Engineer: The target is bL21, a protein of the bacterial large ribosomal subunit: MYAILNIGGKSYKISKDSEILVDLREAKEGEKLSFNTVTLFRDEKEIIVGTPYVDKIKVDAKVVDPLVKGEKQTVFKYKSKTNYRVKTGHRQKFTLIKITDIKAAKATAAAE

The starting binder is a 122-residue nanobody: QVQLQESGGGLVQPGGSLRLSCSASGSDFSIYSMGWYRQALGKQRELVANIFSDGKTAYIDSVKGRFTISRDNAKNMVYLQMNSLKPEDTAVYFCNALDESYPYGDPDDFYWGQGTQVTVSS

How does it sit?

Analyst: Numbering runs sequentially along each chain. In CDR3, the binder's Asp99, Tyr102 and Gly105 make hydrogen bonds involving backbone atoms with target Lys13, while Pro107 and Phe110 lie against the same strand. In CDR2, Phe52 rests on target Tyr2, Leu40, Arg42 and Ile47, and Asp54 forms a salt bridge with Arg42. Framework Leu47 and Ile60 meet target Val49 and Thr51. Every structure and effect here is computed, with no experiment to confirm it.

Engineer: The first trial is Phe110Leu, in CDR3. What happens?

Analyst: Predicted affinity is far lower than the start's. The ring lies across target Ile4, Ser11, Tyr12 and Lys13, and with leucine the binder has no reliable placement. This suggests that a smaller, branched hydrophobe cannot replace a broad, flat face here.

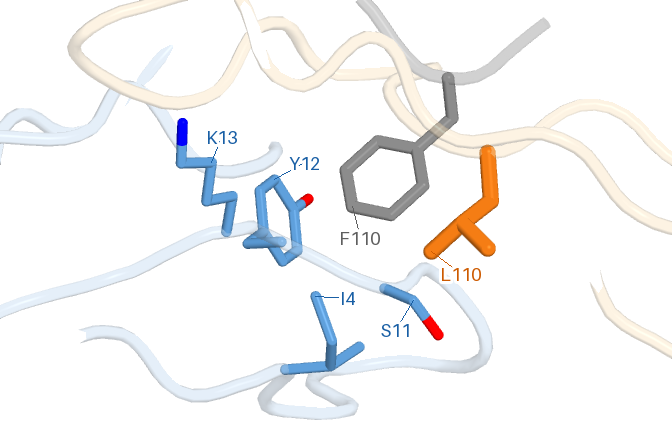
Phe110Leu beside target Ile4, Ser11, Tyr12 and Lys13, with the old side chain gray, the new one orange and target residues blue. Here and below, any dashes link polar atoms that lie close in one sampled model; the text follows the consensus of the predictions, so the two can differ.

Engineer: What about Tyr102Phe with Phe110Trp?

Analyst: The pair scores far below the parent, the best design so far, and its pose is uncertain. Position 102 bonds to target Lys13 through backbone, which needs no ring hydroxyl. Tryptophan may be too bulky at 110, but the two changes can't be separated.

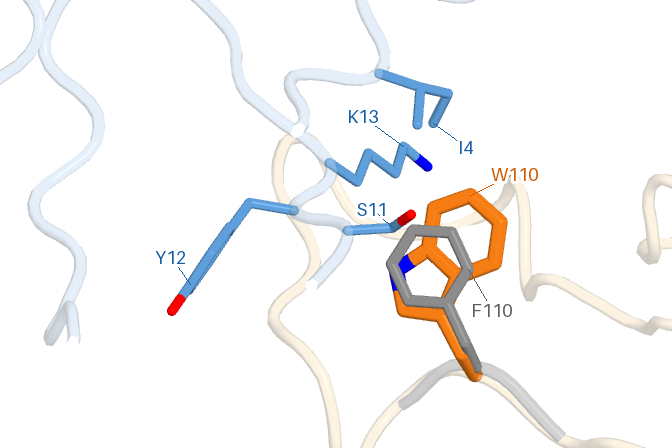
Phe110Trp, overlaid on the parent's pose, near target Ile4, Ser11, Tyr12 and Lys13.

Engineer: And Phe52Trp with Phe110Asn?

Analyst: They are predicted to impair binding severely, with no dependable pose. Position 52 gains bulk against target Tyr2, Leu40, Arg42 and Ile47, while 110 trades its ring for a small polar amide. Either could disrupt the packing.

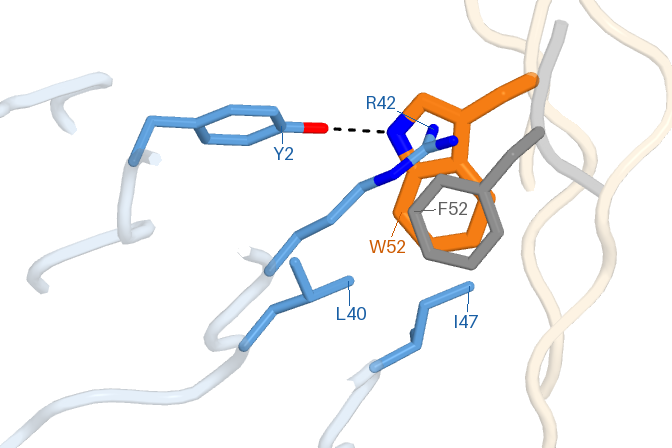
Phe52Trp with target Tyr2, Leu40, Arg42 and Ile47.

Engineer: How do Asp106Ala and Phe110Val fare?

Analyst: The calculation strongly disfavors them and cannot place the binder with confidence. Asp106 only grazes target Ser11 and Tyr12. Valine is smaller still than leucine, so the lost ring is the likelier cause, though it isn't isolated here.

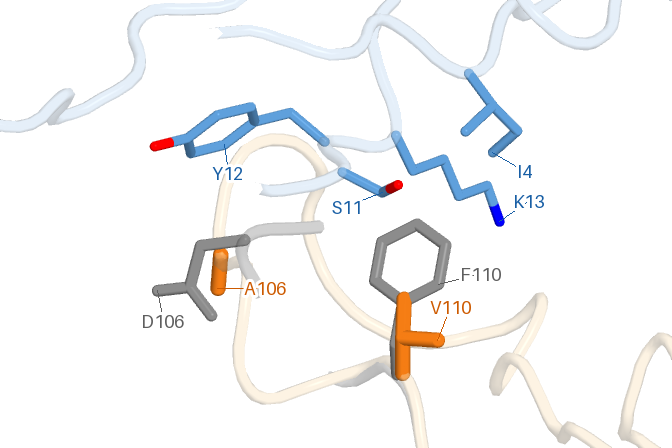
Phe110Val and Asp106Ala with target Ile4, Ser11, Tyr12 and Lys13.

Engineer: Next come Lys56Ile in CDR2 and Tyr104Glu in CDR3.

Analyst: Predicted affinity is higher, and this becomes the parent. Lys56 holds a positive charge near target Arg42, whereas isoleucine is neutral and just brushes Arg42 and Ile47. Tyr104 skims target Lys13 and Ser18, and glutamate makes light contact with those plus Glu19, Ile20, Ser80 and Lys81. Relief of repulsion is plausible, as is an acid suiting the nearby lysines, but neither change can take the credit alone.

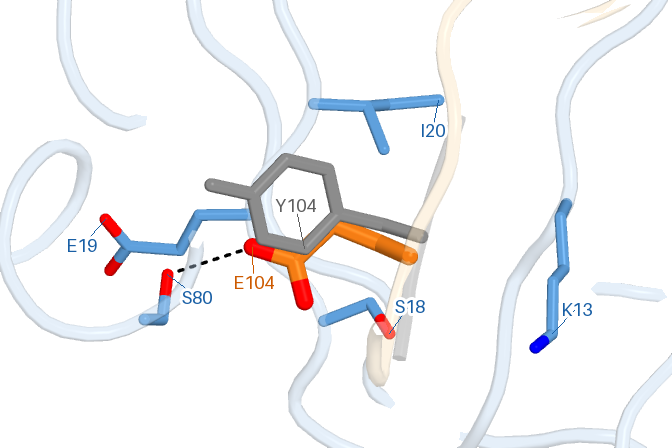
Tyr104Glu, with the old binder overlaid on the new pose, near target Lys13, Ser18, Glu19, Ile20 and Ser80.

Engineer: What do Phe52Tyr and Tyr102Trp do on that background?

Analyst: They score far below the parent, and no trustworthy pose emerges. Position 52 adds a hydroxyl at a largely hydrophobic patch, and 102 puts a larger ring on a residue that bonds to target Lys13 through backbone. Which matters more is unresolved.

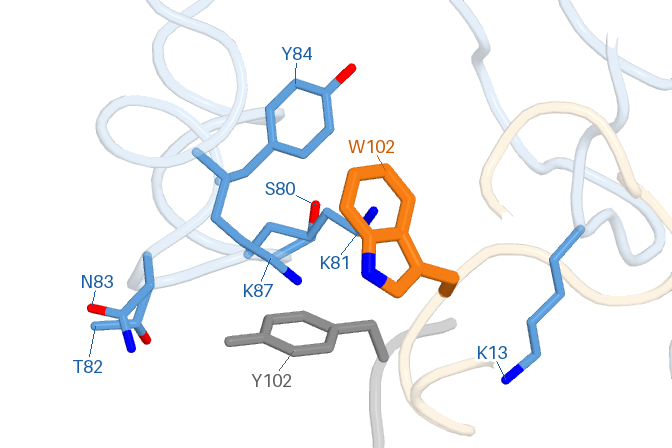
Tyr102Trp, overlaid on the parent's pose, with target Lys13, Ser80, Lys81, Thr82, Asn83, Tyr84 and Lys87.

Engineer: And Gly105Leu alone?

Analyst: It is predicted to improve binding and is carried forward. Glycine's backbone hydrogen-bonds to the backbone of target Lys13. Leucine keeps that bond and also nestles against the lysine. A lysine has a long hydrocarbon stem beneath its charge, so the gain probably comes from covering that surface.

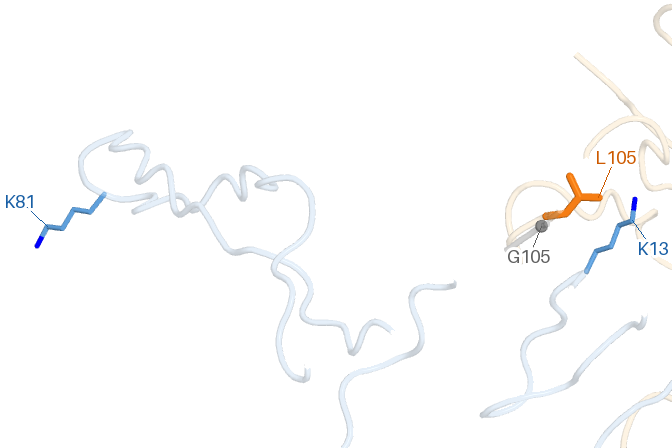
Gly105Leu beside target Lys13 and Lys81.

Engineer: Then Tyr102Lys with Asp106Gly?

Analyst: The calculation favors the pair, and both join the parent. Lys102 keeps the backbone hydrogen bond to target Lys13, and Gly106 is as marginal to Ser11 and Tyr12 as the aspartate. Framework Gln44 even loses its contact with target Pro52. The contacts don't explain this gain.

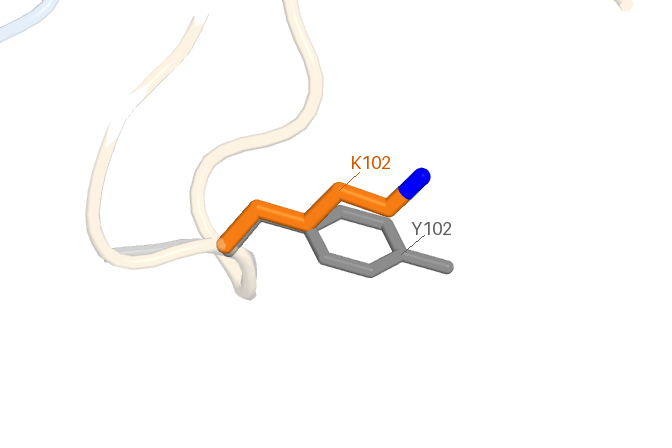
Tyr102Lys, with no target residue close enough to be drawn.

Engineer: How about Glu104Trp and Phe110Met?

Analyst: Predicted affinity is much lower. Glu104 by now leans on target Ser18, and tryptophan adds Ile20. Methionine reaches the same four target residues as Phe110, and binder Pro103 gains a backbone hydrogen bond to target Ser15. The contacts alone don't account for the drop. A flexible chain may fit less snugly than a ring, or losing the acid may cost something.

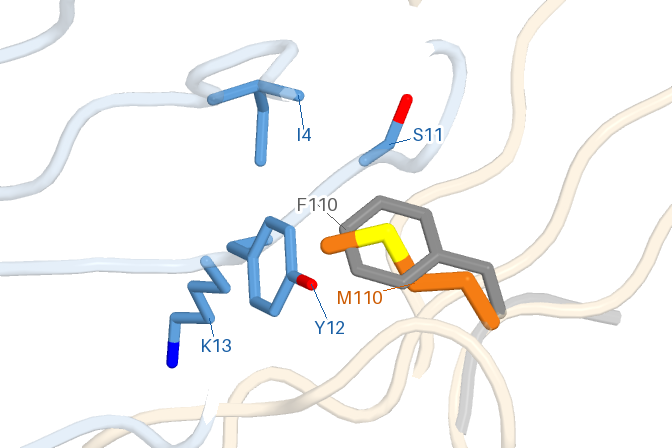
Phe110Met against target Ile4, Ser11, Tyr12 and Lys13.

Engineer: What does Phe52Val do by itself?

Analyst: It scores far below the parent. Valine keeps target Arg42 and Ile47 but no longer reaches Tyr2 or Leu40. Binder Asn50 picks up Leu40, and Ile56 and Ala58 settle against Ile47, yet these apparently can't replace one ring spanning the whole patch.

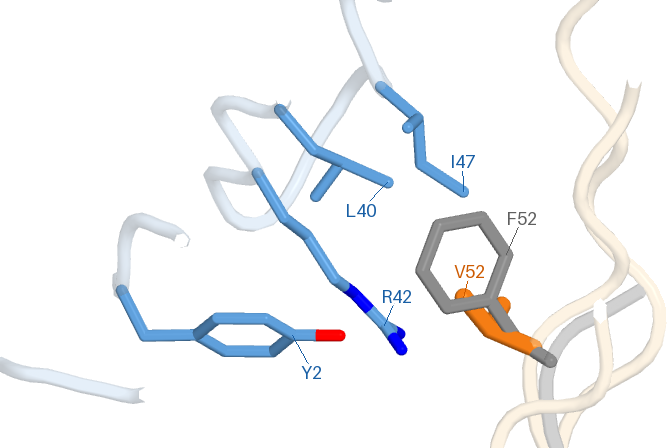
Phe52Val with target Tyr2, Leu40, Arg42 and Ile47.

Engineer: And Ile56Ser with Pro107Ala?

Analyst: Together they are predicted to impair binding. Serine turns a glancing contact into a hydrogen bond with target Arg42, and alanine still meets Lys10 and Tyr12. However, binder Leu98 loses its packing with target Lys13, and Glu100 loses its packing with Tyr2. Removing proline may loosen CDR3, although the serine could contribute too.

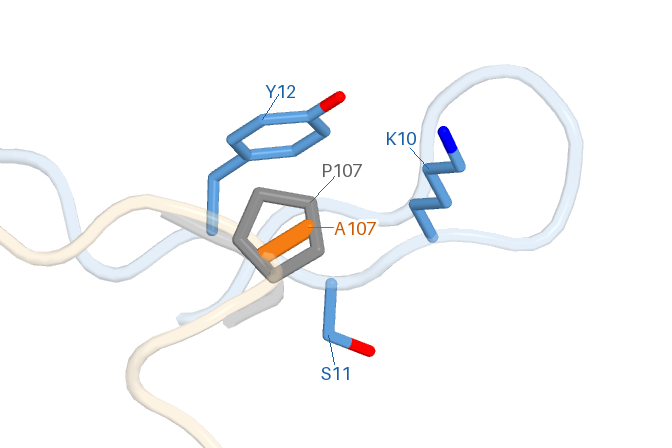
Pro107Ala near target Lys10, Ser11 and Tyr12.

Engineer: What of Lys102Tyr with Leu105Pro?

Analyst: These are heavily disfavored, and the binder's position becomes uncertain. Both parent residues hydrogen-bond to target Lys13. Tyrosine at 102 is compatible with that in earlier designs, so suspicion falls on proline, which lacks an amide hydrogen, constrains the backbone and removes leucine's reach along Lys13.

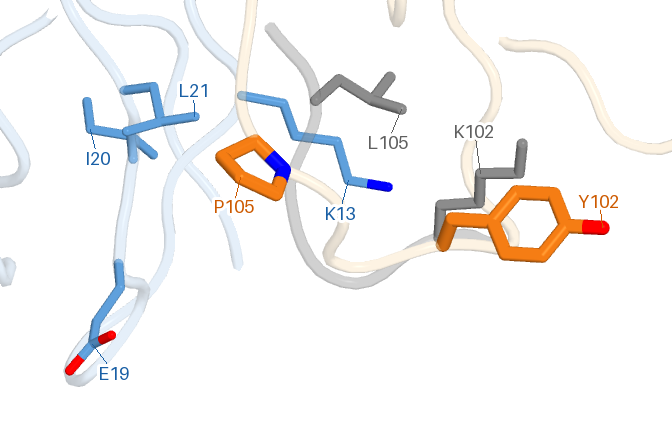
Leu105Pro and Lys102Tyr with target Lys13, Glu19, Ile20 and Leu21.

Engineer: Now Asp54Trp and Pro103Ser?

Analyst: Predicted affinity falls far below the parent's, without a credible pose. Tryptophan cannot make Asp54's salt bridge to target Arg42. Pro103 has only faint contact with target Lys13, Ser15 and Ser18, but it may stiffen the loop. Either loss could be responsible.

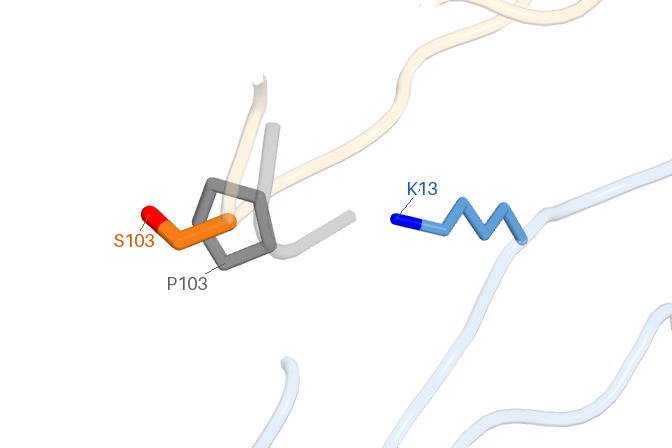
Pro103Ser, overlaid on the parent's pose, near target Lys13.

Engineer: Does Pro107Trp alone make a difference?

Analyst: It scores below the parent. Tryptophan retains the packing with target Lys10 and Tyr12 and adds a hydrogen bond between its backbone and that of Ser11, so contacts don't explain the decline. Proline's value may lie in shaping the loop, which would also fit the trial with alanine.

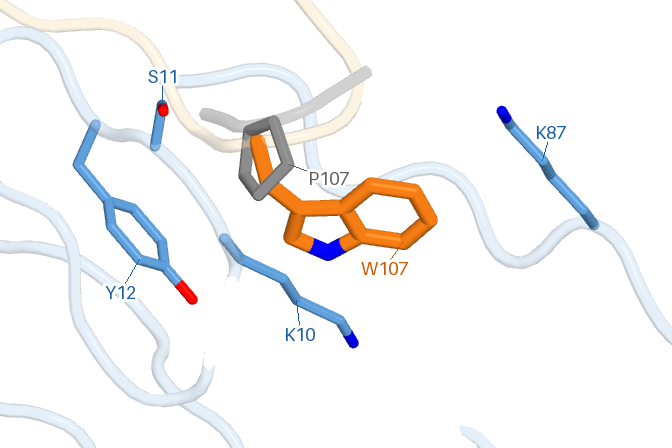
Pro107Trp with target Lys10, Ser11, Tyr12 and Lys87.

Engineer: And Phe52Leu with Tyr59Ser, both in CDR2?

Analyst: The prediction is for greatly impaired binding. Position 59 only skims target Val49 either way. Leucine, like valine, keeps Arg42 and Ile47 while losing Tyr2 and Leu40. Binder Asn50 and Ala58 gain contacts with target Leu40 and Ile47, and Glu100 leaves Tyr2 for a salt bridge with Arg42. The resemblance to Phe52Val points to the missing ring, though this trial doesn't isolate it.

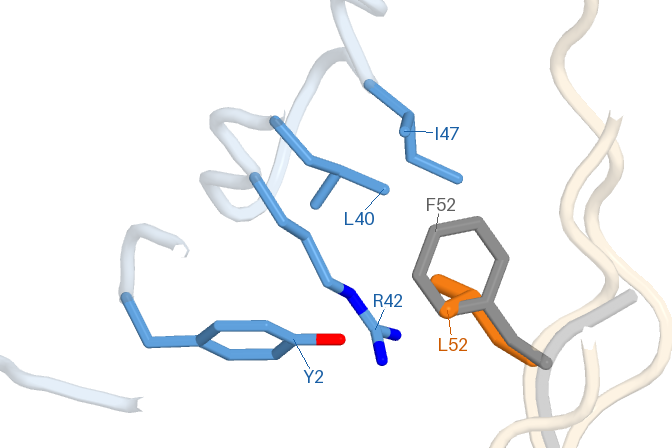
Phe52Leu among target Tyr2, Leu40, Arg42 and Ile47.

Engineer: What about Phe52Ser with Phe110Asn?

Analyst: The calculation strongly disfavors them and settles on no reliable pose. Both rings give way to small polar groups, which presumably leaves the patches around target Leu40 and Ile4 poorly covered.

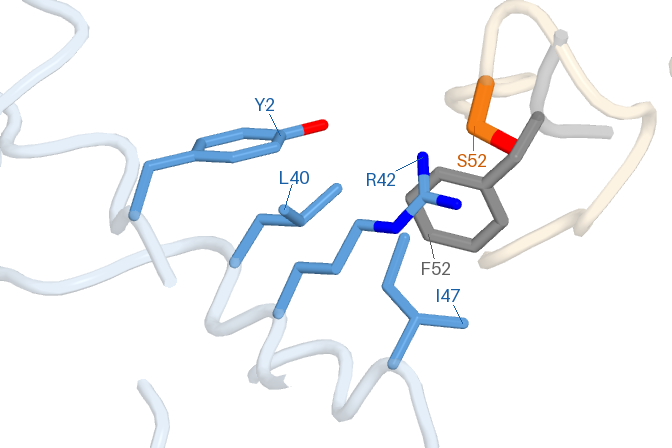
Phe52Ser with target Tyr2, Leu40, Arg42 and Ile47.

Engineer: Which design comes out best overall?

Analyst: The one carrying Lys56Ile, Tyr102Lys, Tyr104Glu, Gly105Leu and Asp106Gly. Its predicted affinity is far higher than the start's, and its modelled interface is moderately confident. Its sequence is: QVQLQESGGGLVQPGGSLRLSCSASGSDFSIYSMGWYRQALGKQRELVANIFSDGITAYIDSVKGRFTISRDNAKNMVYLQMNSLKPEDTAVYFCNALDESKPELGPDDFYWGQGTQVTVSS

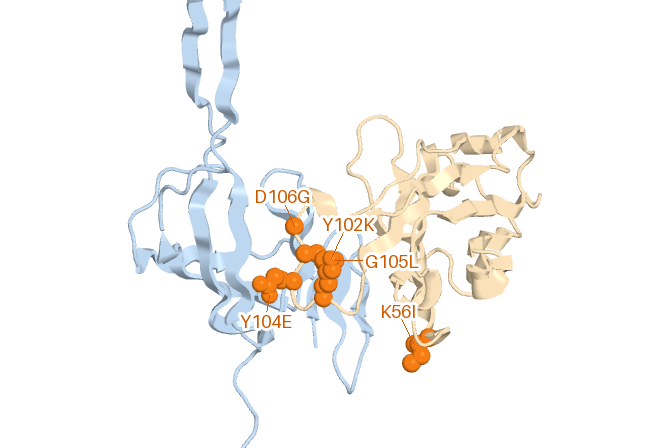
The final complex, with the target pale blue, the binder pale orange and side chains that differ from the start as orange spheres.

Engineer: So what does this target want from a binder?

Analyst: The predictions favor two phenylalanines: binder Phe52 across target Tyr2, Leu40, Arg42 and Ile47, and Phe110 across Ile4, Ser11, Tyr12 and Lys13. Every variant replacing either scores far lower, though only Phe52Val and Phe110Leu are tested alone.

They also favor a CDR3 that holds target Lys13 through backbone hydrogen bonds at 100, 102 and 105, with leucine at 105 adding hydrophobic cover and proline at 107 against Lys10 and Tyr12. Near target Arg42, the best design keeps the acid at 54 and has a neutral residue at 56. Lys102, Glu104 and Gly106 are supported only as parts of paired changes. In the framework, Leu47 and Ile60 cover target Val49, and Gln44 hydrogen-bonds to Tyr53, but none is varied.

The predictions argue against shrinking either phenylalanine or putting tryptophan at 107, and more tentatively against larger rings at 52 or 110, proline at 105 and a positive charge beside Arg42. An added hydrogen bond does not by itself bring higher predicted affinity.